Target, ferrichrome-binding protein: MTPAYVTPRLSVFELTSDTGQREVSELLSRLPKLLTPAVTENLPPHFHDITSDTDAQAWYDRMMSESRLFIVKENDKDSIIGLLFASTEHPHNVHIGYLLGEHYWGQGLASELLQGFIQHVTKTENWTTLVGGVDKHNKASSRLLTKLGFVVRPAEDEPVVFYEYSLYSEK

Starting nanobody, numbered sequentially along its chain: QLQLVESGGGLVQAGGSLRLSCTASGSYSLMGWFRQGPGKEREFVAVIYEYGGTTYYVDSVKGRFTISRDNAKNTLYLQMNSLKSEDTAVYYCAASRYIFSKLSYWGKGTRVTVSS

Backbone model:
């Protein structure tokens, strides 16, 4: 399976309809350990309580129908440590989300992942804007997106604050 | 300004049906229903995406409840069939403007009482 992009510590692979069953099964078996309560706290309800093979398969089918799905692996290890997803229902405002397993927090991996993703989609996609949504109380994610060059979208007392990255200026 | 207004709650006999509606003041990427029964924590019921119509249900309602939405009217529905006494709850409409976020906008709720 050829990575979509590589960073110093990460290899990122897009799952598509051509992805082999072995690779899909690897993801499905990892989901219960990856999607812990702490990781999913600010994610939609269908990310929660993924405990059986049936739960994992339903989650996968849903993600593949609604978004483009990427798995994140450490370069020196053969384990899935995170996910990145992009919704293309609004091609001029592509909503993105990501997660890393709890063990991998606080190591600059999210910044590295997202910076690589921006460089990759700038070259490979006709997208114009990336959009991230951040719980207004999640200061770590707000600082991360700001550091990466996302600009906050003006909002009045909203529970989720949107951050935008213009891709056309990178091309 | 967040505005989600539920309607359609009421008293119904076990085995009966009821349809809930939720009118939103704007467009939301993700809409869903939660409920809170007497003396219980609020629990997830169902969610639906704006595009593609992909749905997810809590196991206890699968096959009995159907979530749907009319994006042109910014209206969310919950068709509840084969109702049981344990479905008695206040049902809350909820929404998110970001498809990868928990549902953060809430209605005031509509009461459903299922009598035996």
């Amino acid at each position: 399976m050829t990575p979509a992009y590589v960073t110093p510590r990460l290899s990122v692979f897009e799952l598509t309809s051509d992805t082999g069953q072995r690779e899909v099964s690897e993801l499905l078996s990892r989901l219960p350990k990856l999607l812990t309560p702490a990781v999913t706290e600010n994610l939609p309800p269908h990310f929660h309580d993924i405990t059986s093979d049936t739960d994992a398969q339903a989650w996968y089918d849903r993600m593949m129908s609604e978004s483009r799905l990427f798995i994140v692996k450490e370069n020196d290890k053969d384990s899935i440590i995170g996910l990145l997803f992009a919704s293309t229902e609004h091609p001029h405002n592509v909503h993105i989300g990501y997660l890393l397993g709890e063990h991998y927090w606080g190591q600059g991996l999210a910044s590295e992942l997202l910076q690589g993703f921006i460089q990759h989609v700038t070259k490979t996609e006709n997208w114009t804007t990336l959009v991230g949504g951040v719980d207004k109380h999640n200061k770590a994610s707000s600082r991360l997106l700001t550091k990466l060059g996302f600009v906050v979208r003006p909002a009045e007392d909203e529970p989720v604050v949107f951050y935008e990255y213009s891709l056309y200026s990178e091309k | 300004q967040l505005q989600l207004v539920e309607s359609g709650g009421g008293l119904v006999q076990a085995g009966g049906s009821l349809r809930l509606s939720c009118t939103a003041s704007g467009s939301y990427s993700l809409m869903g229903w939660f409920r809170q029964g007497p003396g219980k924590e609020r629990e997830f019921v169902a969610v639906i995406y704006e595009y593609g119509g992909t749905t997810y249900y809590v196991d206890s309602v699968k096959g009995r409840f159907t979530i749907s939405r009319d994006n042109a009217k910014n209206t969310l529905y919950l068709q509840m069939n084969s109702l049981k006494s344990e479905d008695t709850a206040v049902y809350y409409c909820a929404a998110s403007r970001y498809i990868f976020s928990k549902l953060s906008y809430w209605g005031k709720g509509t009461r459903v009482t299922v009598s035996s």

All structures and binding effects here are computed estimates that only experiments could confirm.

## Candidate 1

What does F100I, in the binder's CDR3 loop, do to the starting design?

Prediction: The candidate is far inferior by the score. Phe100 lies against target strand residues Phe85, Ser87, His95, Ile96 and Gly97, whereas the isoleucine version has no reliable pose. A branched side chain probably cannot cover this surface as a flat ring does.

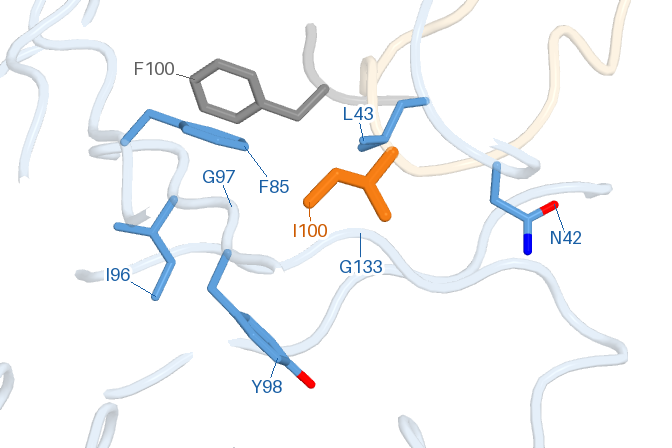
F100I overlaid on the earlier pose, with the old side chain gray, the new one orange and target residues, including Phe85, Ile96 and Gly97, blue. Each close-up shows one of several predicted models, with close polar atoms joined by dashes; the text goes by what most predictions agree on, which may be fewer bonds.

## Candidate 2

How does Y51R, in CDR2, compare with the start?

Prediction: It is superior by the score and becomes the best design so far. Tyr51 touches the target's loop residues Glu89 and His90, while arginine keeps only Glu89. Its positive charge may suit that acidic neighbor, although no salt bridge is modelled.

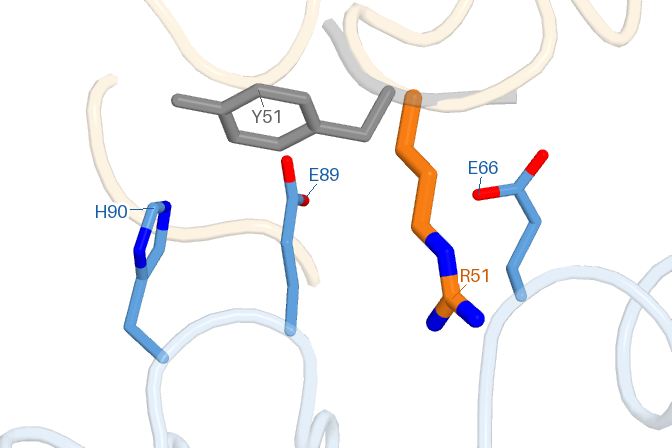
Y51R beside target Glu66, Glu89 and His90.

## Candidate 3

With Arg51 carried forward, what follows from F100V and Y105F in CDR3?

Prediction: By the score, the pair is far inferior to the best design so far. Valine removes the ring from the target's strands, and phenylalanine lacks the hydroxyl of Tyr105, a residue that hydrogen-bonds to target Glu158. The binder cannot be placed with confidence, and either change could be responsible.

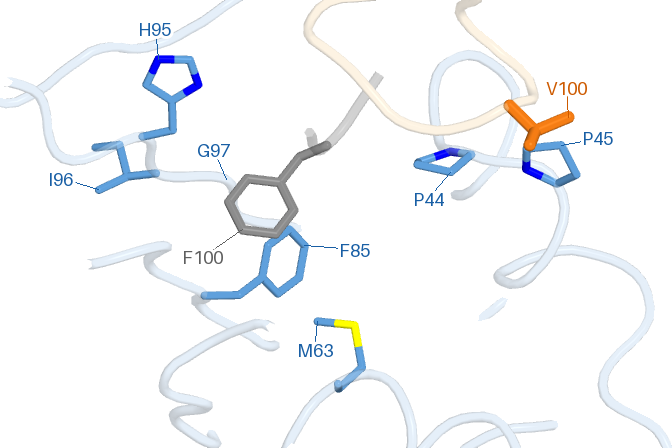
F100V overlaid on the earlier pose, near target Phe85, His95 and Ile96.

## Candidate 4

What happens when CDR3 takes R97Y and S101G?

Prediction: The result is far inferior by the score, with no dependable pose. Arg97 rests against target Phe162, while Ser101 only grazes the target around Asn42 and Val160. Losing a charge or loosening the loop with glycine might matter, but the contacts do not settle the cause.

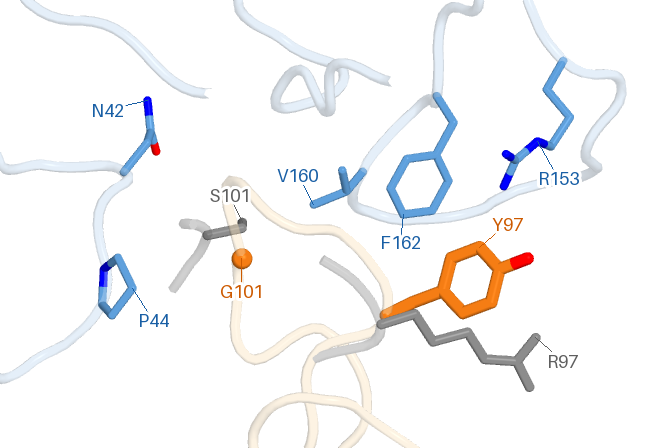
R97Y and S101G overlaid on the earlier pose, near target Asn42, Val160 and Phe162.

## Candidate 5

How does the binder fare with F100K?

Prediction: Lysine is far inferior by the score. It replaces a ring nestled against target Phe85, His95 and Ile96 with a flexible, charged chain, and no convincing complex emerges. Burying a charge there is likely to be costly.

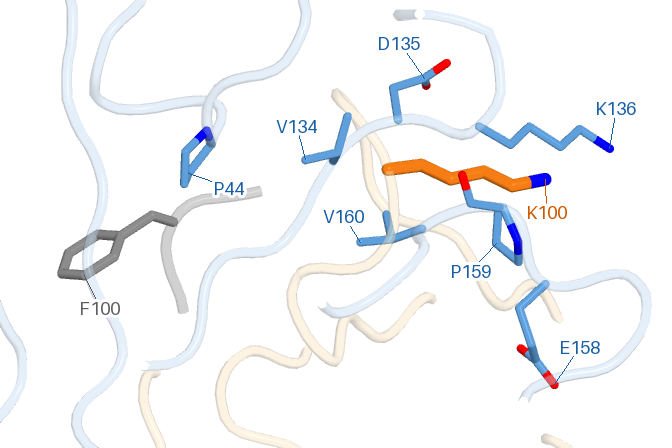
F100K overlaid on the earlier pose, near target Asp135, Glu158 and Val160.

## Candidate 6

What comes of pairing R51K in CDR2 with I99D in CDR3?

Prediction: This candidate is far inferior by the score, and its placement is uncertain. Lysine preserves the positive charge that sits by target Glu89, while aspartate puts an acid where Ile99 touches target Ser87. The aspartate is the sharper chemical departure, but neither change is tested alone.

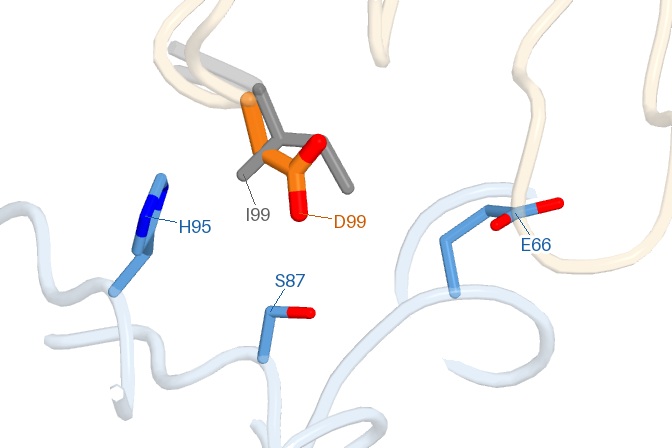
I99D overlaid on the earlier pose, near target Glu66, Ser87 and His95.

## Candidate 7

What if neighboring CDR3 rings become small polar groups, through Y98N and F100S?

Prediction: The design is far inferior by the score. Tyr98 lies against target His95, Gly132, Gly133 and Phe162 and hydrogen-bonds to the backbone of Ile96, while Phe100 covers the adjoining surface. Without these rings no clear pose is found, plausibly because so much packing disappears.

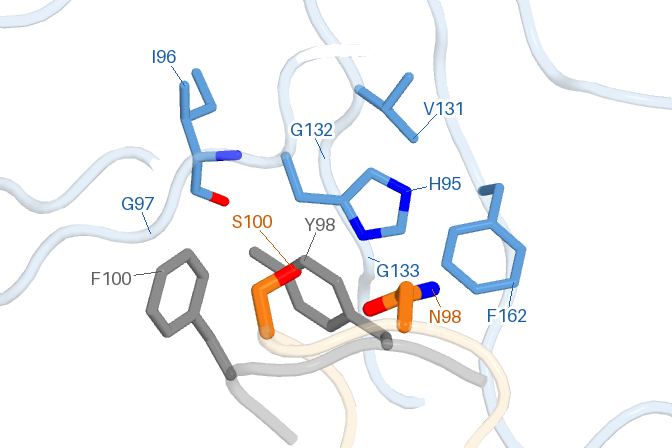
Y98N and F100S overlaid on the earlier pose, near target His95, Ile96 and Phe162.

## Candidate 8

Where do the CDR3 changes F100M and K102V leave the design?

Prediction: It is far inferior by the score and lacks a trustworthy pose. Methionine is hydrophobic but has no flat face to replace that of Phe100. Lys102 hydrogen-bonds to target Asn42 and, in the best design so far, forms a salt bridge with target Asp135 that valine cannot make. Both losses may contribute.

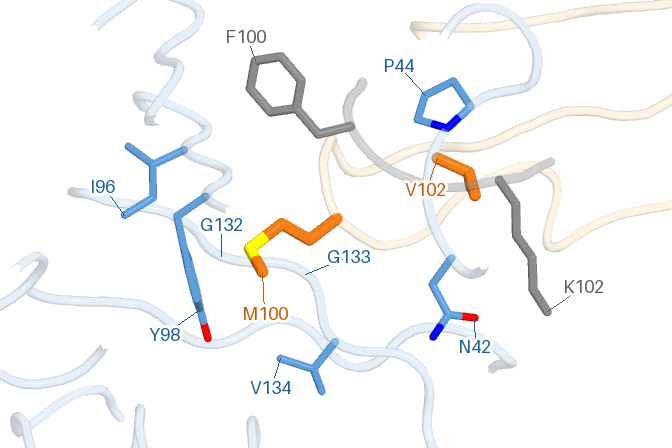
F100M and K102V overlaid on the earlier pose, near target Asn42, Ile96 and Gly133.

## Candidate 9

What is the effect of T54S in CDR2 with S96T at the base of CDR3?

Prediction: The pair is superior by the score, and both changes are carried forward. Thr54 contacts Arg62 and Glu66 on a target helix. The smaller serine keeps the hydrogen bond to Glu66 and adds one to target Ser65, while binder Tyr98 gains contact with target Val160. Binder position 96 has no steady contact before or after, so serine offers the more direct explanation, though Thr96 could act through loop shape.

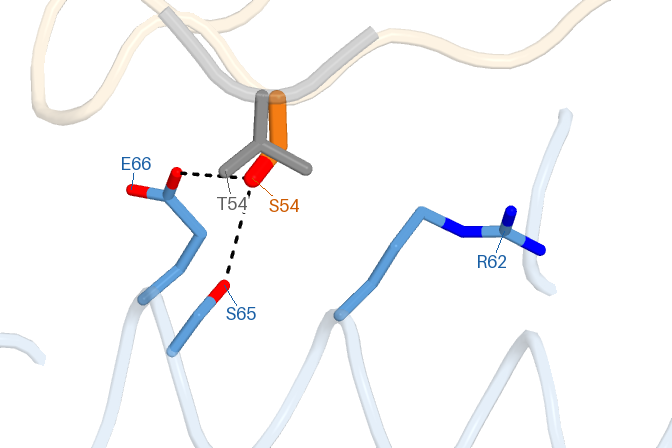
T54S beside target Arg62, Ser65 and Glu66.

## Candidate 10

How do L30H in CDR1 and Y98F in CDR3 perform together?

Prediction: Against the best design so far, they are far inferior by the score. Leu30 touches target Pro44, a nonpolar partner that may suit histidine less. Phe98 keeps the ring but drops the hydroxyl that probably bonds to the target's Ile96 backbone. The pose is unresolved, and the two effects cannot be separated.

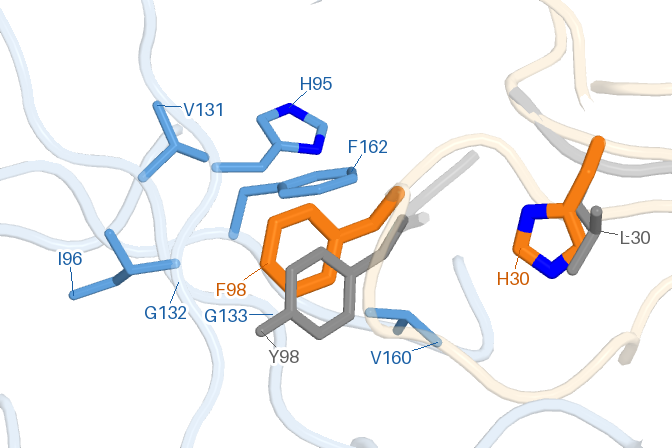
Y98F and L30H overlaid on the earlier pose, with target His95, Ile96 and Phe162.

## Candidate 11

What happens with E50T in CDR2 and I99P in CDR3?

Prediction: This combination is far superior by the score and becomes the best design so far. Glu50 sits close to the like-charged target Glu89, which the neutral threonine only brushes. Pro99 retains the contact Ile99 makes with target His95 but gives up Ser87. Elsewhere, binder Ser29 gains a hydrogen bond to Glu89, Leu30 reaches target His46, and Phe100 loses target Ala86. Relief of charge repulsion and a stiffer CDR3 are both plausible causes, but neither is isolated.

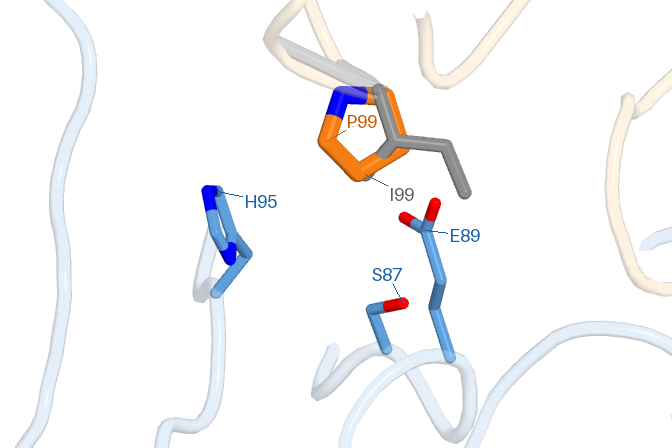
I99P beside target Ser87, Glu89 and His95.

## Candidate 12

With Thr50 and Pro99 in place, what do F100L and K102Y do in CDR3?

Prediction: By the score they are far inferior, and no reliable complex results. Leucine removes the ring from the target's strands, while tyrosine adds bulk where Lys102 pairs backbone to backbone with target Asn42. The outcome fits the other Phe100 replacements, though Tyr102 may share responsibility.

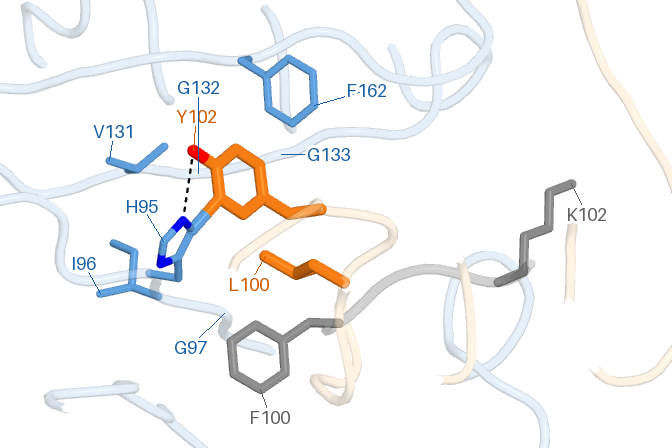
F100L and K102Y with target His95, Ile96, Gly97 and Phe162.

## Candidate 13

How does the design respond to Y49K and T55W in CDR2?

Prediction: It is far inferior by the score. Lys49 forms a salt bridge with target Glu89 but loses the packing and hydrogen bond that Tyr49 makes with target His46. Trp55 makes a backbone hydrogen bond to target Arg62, which Thr55 only skims. Binder Ser29 loses its bond to Glu89, Leu30 its contact with His46, and Ser54 its backbone bond to target Glu66. These losses seem to outweigh the gains, whichever change causes them.

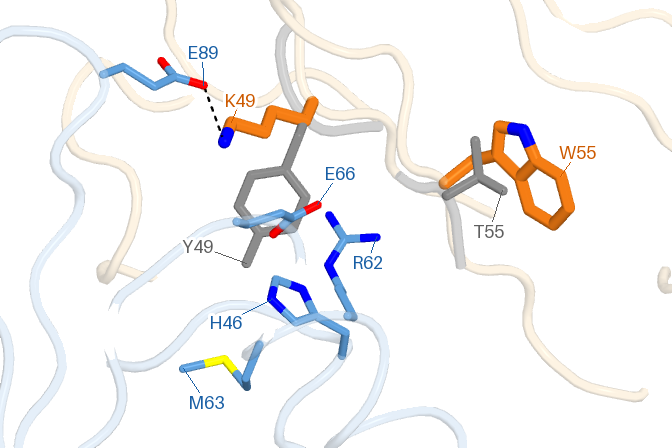
Y49K and T55W beside target His46, Arg62, Glu66 and Glu89.

## Candidate 14

What does S54K do where CDR2 meets the target helix?

Prediction: The change is far inferior by the score. Ser54 hydrogen-bonds to target Glu66 through both backbone and side chain. Lysine touches target Ser65 and Glu66 but makes neither bond and loses contact with Arg62. A small hydroxyl group apparently suits this spot more than a long, positive chain does, even beside an acid.

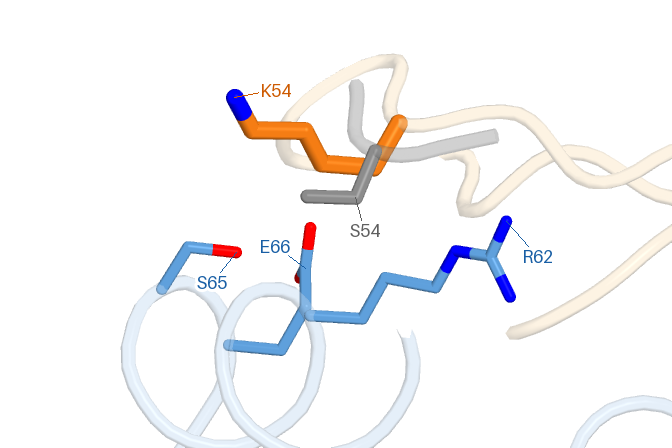
S54K beside target Arg62, Ser65 and Glu66.

## Candidate 15

What follows from L30N in CDR1?

Prediction: Asparagine is far inferior by the score. Leu30 leans on target Pro44 and His46, whereas Asn30 holds no lasting contact. Binder Ser29 also loses its bond to target Glu89, and Leu103 its contact with target Pro45, suggesting that leucine's nonpolar packing helps seat the wider interface.

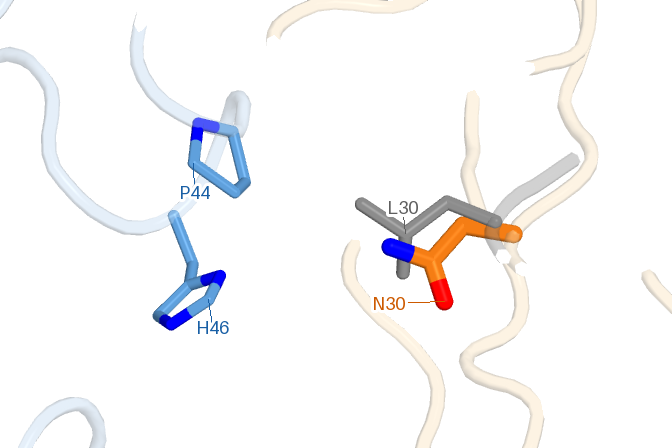
L30N beside target Pro44 and His46.

## What the predictions favor

The best design overall is candidate 11, which carries E50T, Y51R, T54S, S96T and I99P. It is far superior to the start by the score, and its interface is modelled with confidence.

Final sequence: QLQLVESGGGLVQAGGSLRLSCTASGSYSLMGWFRQGPGKEREFVAVIYTRGGSTYYVDSVKGRFTISRDNAKNTLYLQMNSLKSEDTAVYYCAATRYPFSKLSYWGKGTRVTVSS

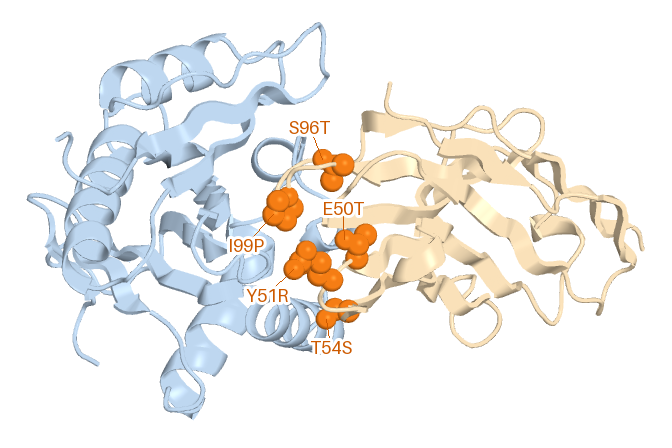
The whole final complex, with the target pale blue, the binder pale orange and side chains that differ from the start as orange spheres.

The predictions favor aromatic CDR3 residues against the target's strands. The clearest case is binder Phe100, since every candidate replacing it is far inferior. Binder Tyr98 adds packing and a bond to the target's Ile96 backbone, though it is only changed in pairs. Around target Pro44 and His46, the favored binder residues are a nonpolar Leu30 and, less certainly, Tyr49. Target Glu66 appears to want a small hydrogen-bonding partner such as Ser54.

Near target Glu89, the predictions prefer arginine at binder position 51 and a neutral Thr50, the latter tested only alongside Pro99. They argue against nonaromatic residues at binder position 100, asparagine at 30, lysine at 54 and, more tentatively, acids at 50 or 99.